Scientist: The target is an XRE family transcriptional regulator from Bacillaceae: MRELNLDDLLELADEEDKLLNKKLKISKIIYETMKERNLSMKKVADQIEGIGSANISRIVHGENYKINALLKVLELLDLELEVVSKKVEK

The starting binder is this nanobody: QVQLQESGGGLVQAGGSLRLSCAASGTIDPLLVYGWYRQAPGKERELVAGIFPNGSTNYADSVKSRFTISRDNAKNTVYLQMNSLKPEDTAVYYCAAAHLFDPSDQYWGQGTQVTVSS

How does it sit?

Colleague: Numbering each chain sequentially, with no antibody scheme, binder F52 in CDR2 nestles among target L9, L10, L20 and L24. In CDR3, F101 lies against target S27, K28 and Y31, while framework Y37 and W108 cover target L4. All structures and binding effects here are computed and would need experimental confirmation.

Scientist: Taking the best design so far as the baseline, does N58R/A98V make it bind more or less avidly?

Colleague: More avidly, the predictions say, so both mutations carry forward. Binder R58 keeps asparagine's hydrogen bond to the target L9 backbone, adding a salt bridge to D17 and a hydrogen bond to N21. Binder V98 meets target L4, as alanine does. Either mutation could be responsible.

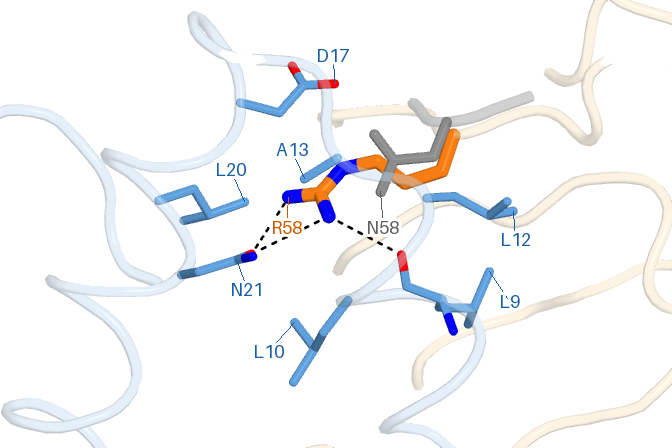
N58R near target L9, D17 and N21, with the old side chain gray, the new one orange and target residues blue. Dashes in these pictures mark polar contacts in a single prediction; a bond that most other predictions lack is treated as absent in the text.

Scientist: Would you keep the P30R/F52E variant or drop it?

Colleague: Drop it; predicted binding suffers badly, and no reliable pose emerges. Binder P30 only grazes target H61, but F52 sits among leucines, where burying a charge is probably costly.

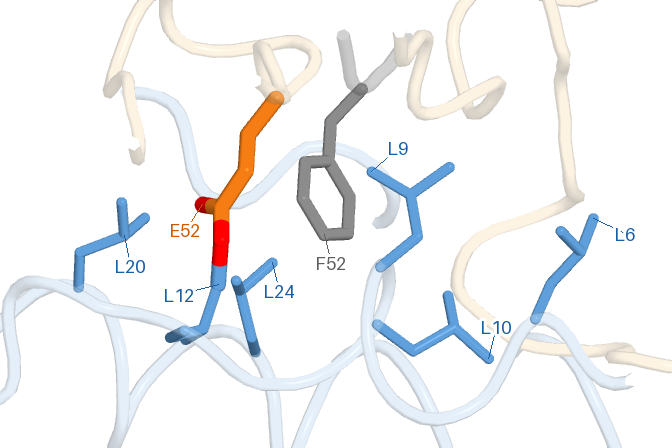
F52E among target L9, L10, L20 and L24.

Scientist: Is binding better after N54D/F101W, or not?

Colleague: It's predicted to be far worse, with no dependable placement. Binder N54 neighbours target E63, which could repel aspartate, and tryptophan may crowd F101's site beside target K28 and Y31. The two effects can't be separated.

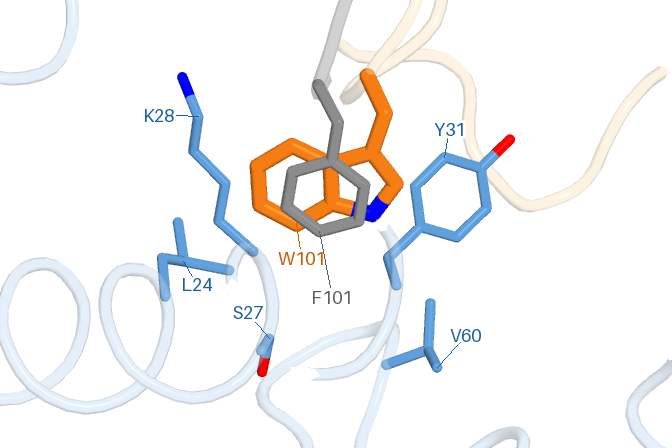
F101W beside target S27, K28 and Y31.

Scientist: F101Y would impair recognition of the target. True?

Colleague: Not true; modelled recognition stays about steady, and the baseline stands. Tyrosine keeps the ring's contacts with target S27, K28 and Y31 and adds a hydrogen bond to the V60 backbone, perhaps only repaying the cost of taking its hydroxyl out of water.

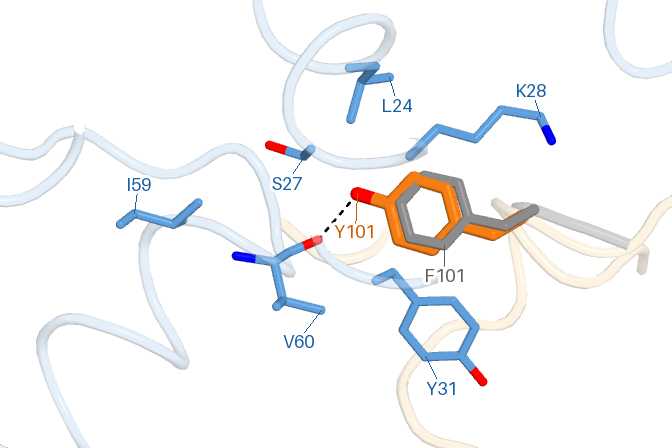
F101Y with target S27, K28, Y31 and V60.

Scientist: Briefly, what is the expected effect of R58V?

Colleague: Little or none, so R58 stays. Valine still touches target L12 and A13 but loses arginine's hydrogen bonds and salt bridge. New links, from binder S56 to target D17 and binder K64 to target E16, may compensate. Arginine looks dispensable.

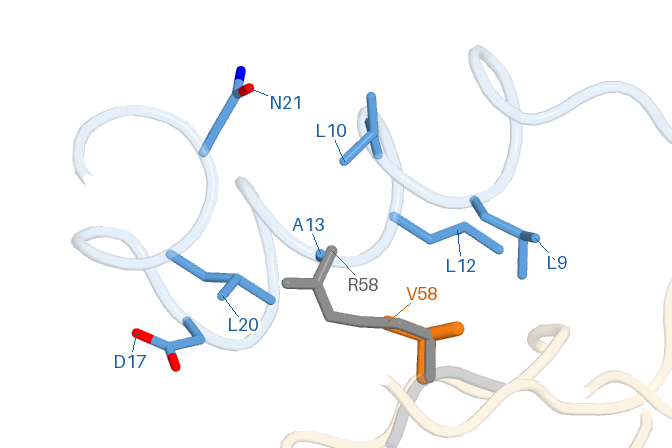
R58V near target L12, A13 and D17.

Scientist: After S56T/F101Y, does the nanobody bind more or less avidly?

Colleague: More avidly, by prediction, and this becomes the baseline. Binder T56 rests against target L20, which serine hardly reaches, while Y101 hydrogen-bonds to target S27 and the V60 backbone. Since F101Y alone changes little, I infer that threonine's extra methyl helps, alone or together with the tyrosine.

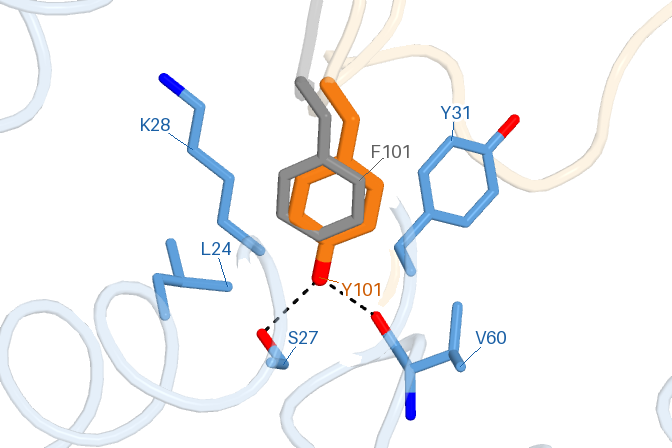
F101Y alongside target S27, Y31 and V60.

Scientist: Keep or drop G50V/L100I?

Colleague: Drop it; computed binding falls sharply and the pose becomes uncertain. Binder G50 skims target L9, possibly leaving no room for valine. Binder L100 contacts target L24, and isoleucine's branch near the backbone could spoil that fit.

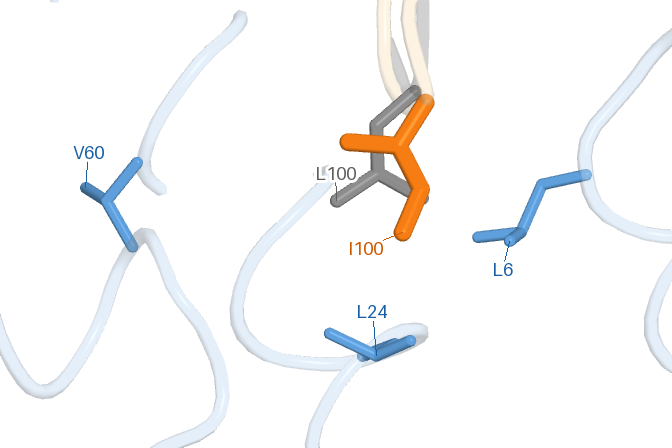
L100I near target L6, L24 and V60.

Scientist: Does F52E/N54L improve binding?

Colleague: No, the prediction is far worse, without a credible pose. Glutamate again replaces the binder's ring among the target leucines, and leucine can't reproduce the side-chain hydrogen bonding of binder N54, which links to the target G62 backbone. Either could hurt.

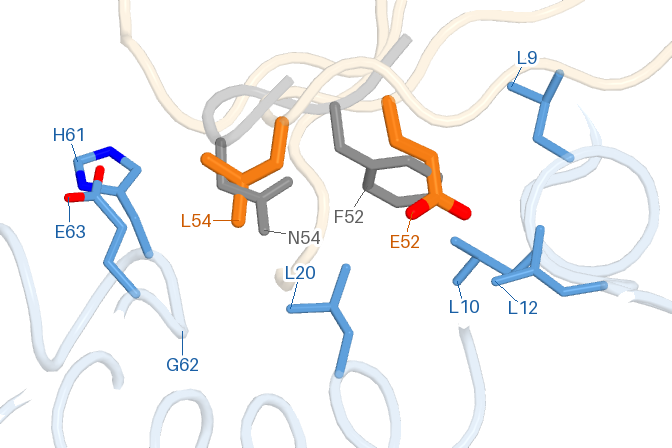
F52E/N54L with target L9, L10, L20, G62 and E63.

Scientist: F52M/Y101V would impair recognition. True?

Colleague: True, severely in the model, which finds no trustworthy arrangement. The binder loses the ring amid the target leucines and the ring bonded to target S27 and V60. Flexible methionine and short valine presumably can't replace both.

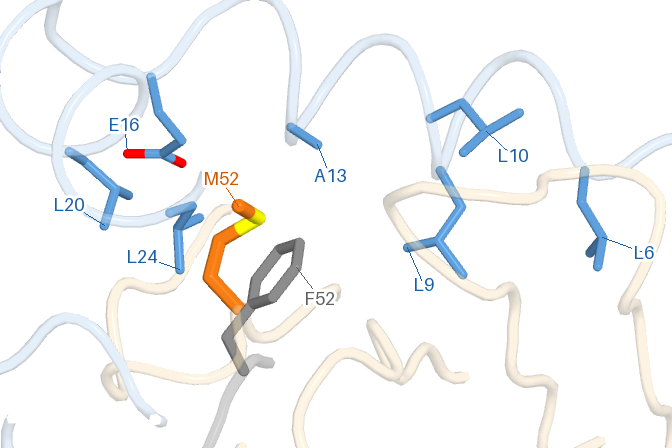
F52M among target L9, L10, L20 and L24.

Scientist: What should I expect from G35V?

Colleague: Enhanced binding is expected, so it joins the baseline. Glycine at this CDR1 position makes no steady contact, whereas valine reaches target L4, probably filling a hydrophobic gap. Some contacts lapse elsewhere, including binder F52's with target L6.

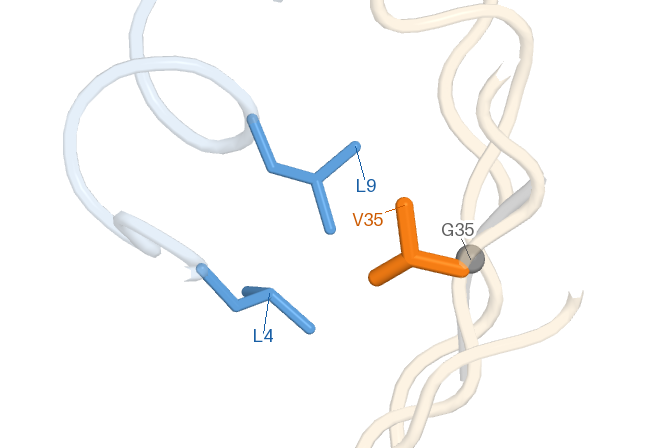
G35V with target L4 and L9.

Scientist: With P30S, is binding more or less avid?

Colleague: More avid, as modelled, and it carries forward. Binder P30 just brushes target H61, while serine hydrogen-bonds to it. That bond plausibly explains the gain, though removing proline may also relax CDR1.

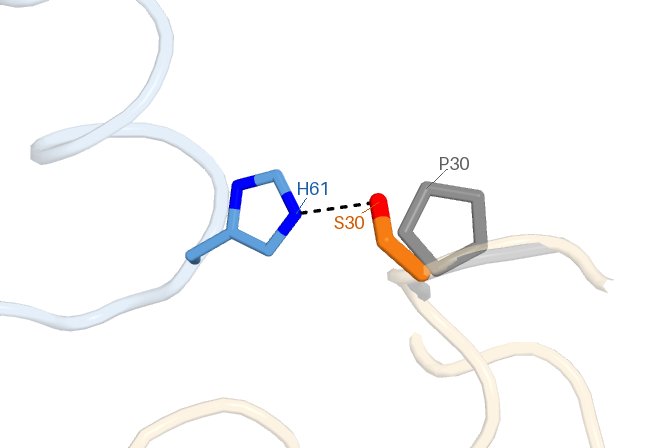
P30S beside target H61.

Scientist: Would you keep V98Q?

Colleague: Either way; predicted binding scarcely shifts, so V98 remains. Both side chains touch target L4 and L6, glutamine perhaps using its methylenes to stand in for valine.

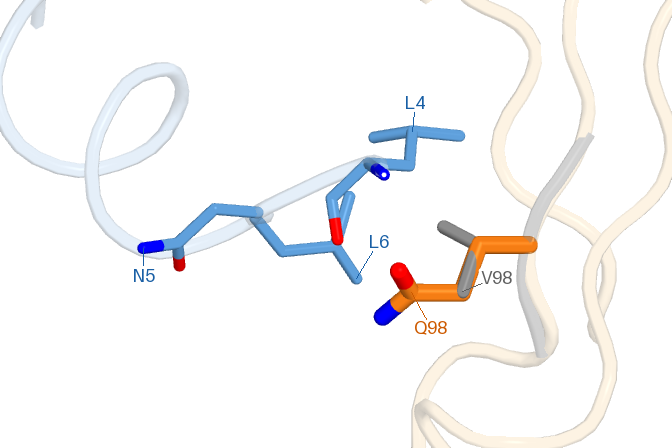
V98Q near target L4, N5 and L6.

Scientist: Is S30N/Y59T better, or not?

Colleague: Not better; it's predicted to be worse, so the baseline holds. Binder N30 retains the hydrogen bond to target H61, and position 59 hardly meets target L12 with either side chain. Binder N54 loses its packing against target G62, but the contacts don't clearly explain the decline.

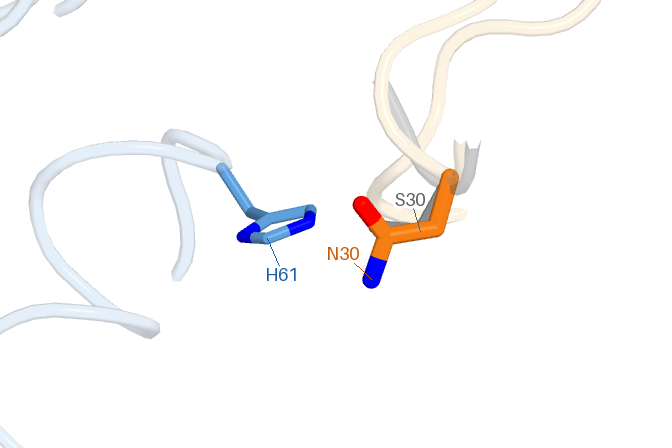
S30N beside target H61.

Scientist: P53Q/Y101D would impair recognition. True?

Colleague: True, heavily, by computation; no convincing pose remains. Aspartate removes the binder's ring from target K28, Y31 and V60 and puts a charge in its place. Binder P53 only skirts target H61, but may shape CDR2, so it could share the blame.

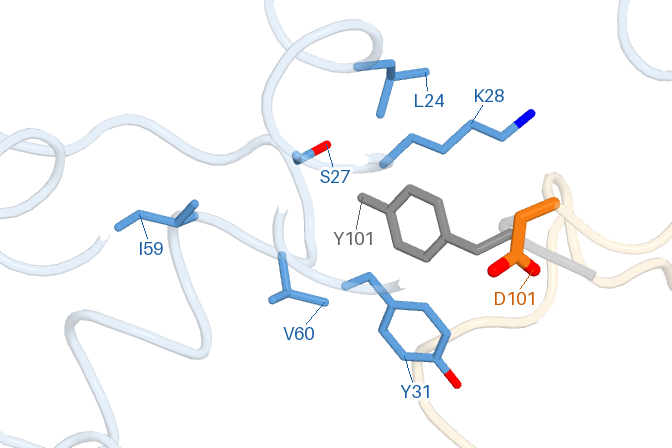
Y101D laid onto the earlier design's pose, near target S27, K28, Y31 and V60.

Scientist: In short, what is V33R expected to do?

Colleague: Diminish binding, so the baseline keeps valine. Arginine in CDR1 still touches target L6, but binder V35 and Q106 lose their packing against target L4. A long, charged side chain probably suits this hydrophobic patch poorly.

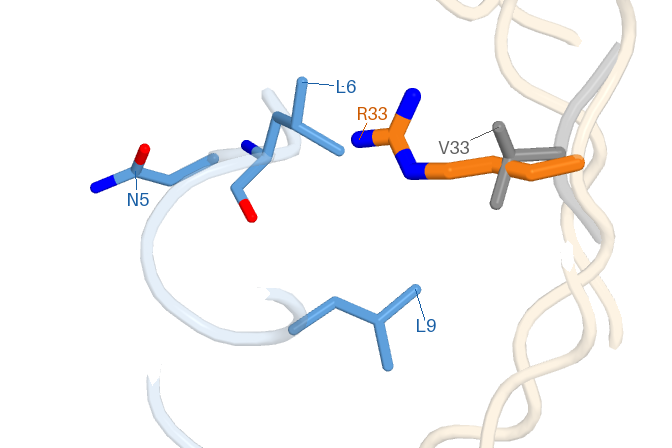
V33R near target N5, L6 and L9.

Scientist: More or less avid after N54S/Q106N?

Colleague: Apparently neither; the prediction is about level, and the baseline stays. Binder S54 remains against target G62 and E63, trading the G62 hydrogen bond for a backbone-to-backbone one with H61. The shorter binder N106 still touches target L4 but loses its backbone hydrogen bond and the E3 contact, suggesting those aren't essential.

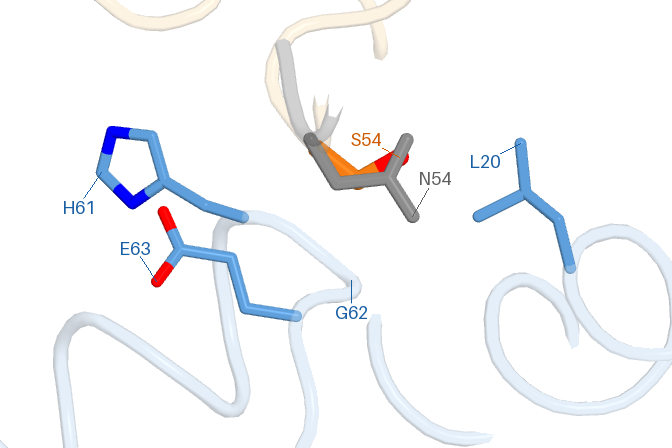
N54S with target H61, G62 and E63.

Scientist: Keep or drop F52I?

Colleague: Drop it; predicted binding suffers greatly. Phenylalanine engages target L9, L10, L20 and L24, whereas isoleucine only grazes L10 and L20. Binder Y101 also loses its bond to target S27, and binder K64 its salt bridge to target D14. This lone mutation suggests that hydrophobicity isn't enough without the ring's size and shape.

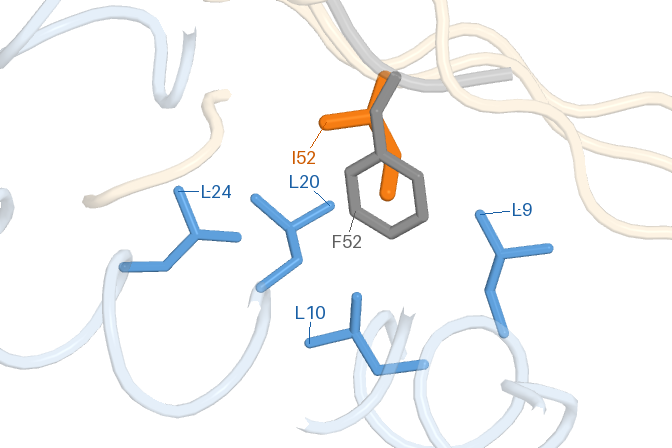
F52I among target L9, L10, L20 and L24.

Scientist: Which design is best overall?

Colleague: The one carrying P30S/G35V/S56T/N58R/A98V/F101Y, predicted to bind far better than the start, with a confidently modelled interface: QVQLQESGGGLVQAGGSLRLSCAASGTIDSLLVYVWYRQAPGKERELVAGIFPNGTTRYADSVKSRFTISRDNAKNTVYLQMNSLKPEDTAVYYCAAVHLYDPSDQYWGQGTQVTVSS

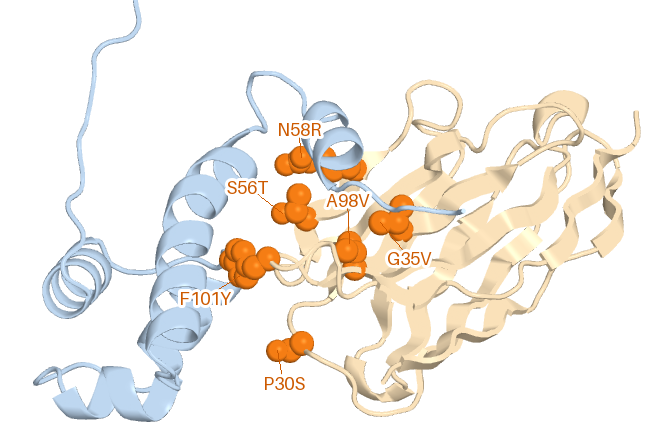
The final complex, with the target pale blue, the binder pale orange and side chains differing from the start as orange spheres.

Scientist: So what does this target want from a binder?

Colleague: The predictions favor close hydrophobic fit with hydrogen bonds around it. On the binder, that means phenylalanine at 52 for the target's leucine cluster, and tyrosine or phenylalanine at 101 against target K28 and Y31. They favor valines at 33 and 35 for target L6 and L4, serine at 30 for target H61, and probably threonine at 56 for target L20. Binder positions 58 and 98 show some tolerance, as do 54 and 106 to a conservative pair of mutations.

They disfavor isoleucine at 52 and arginine at 33. Glutamate or methionine at 52, tryptophan, valine or aspartate at 101, and changes to G50, P53 or L100 also look risky, though that evidence comes only from paired mutations.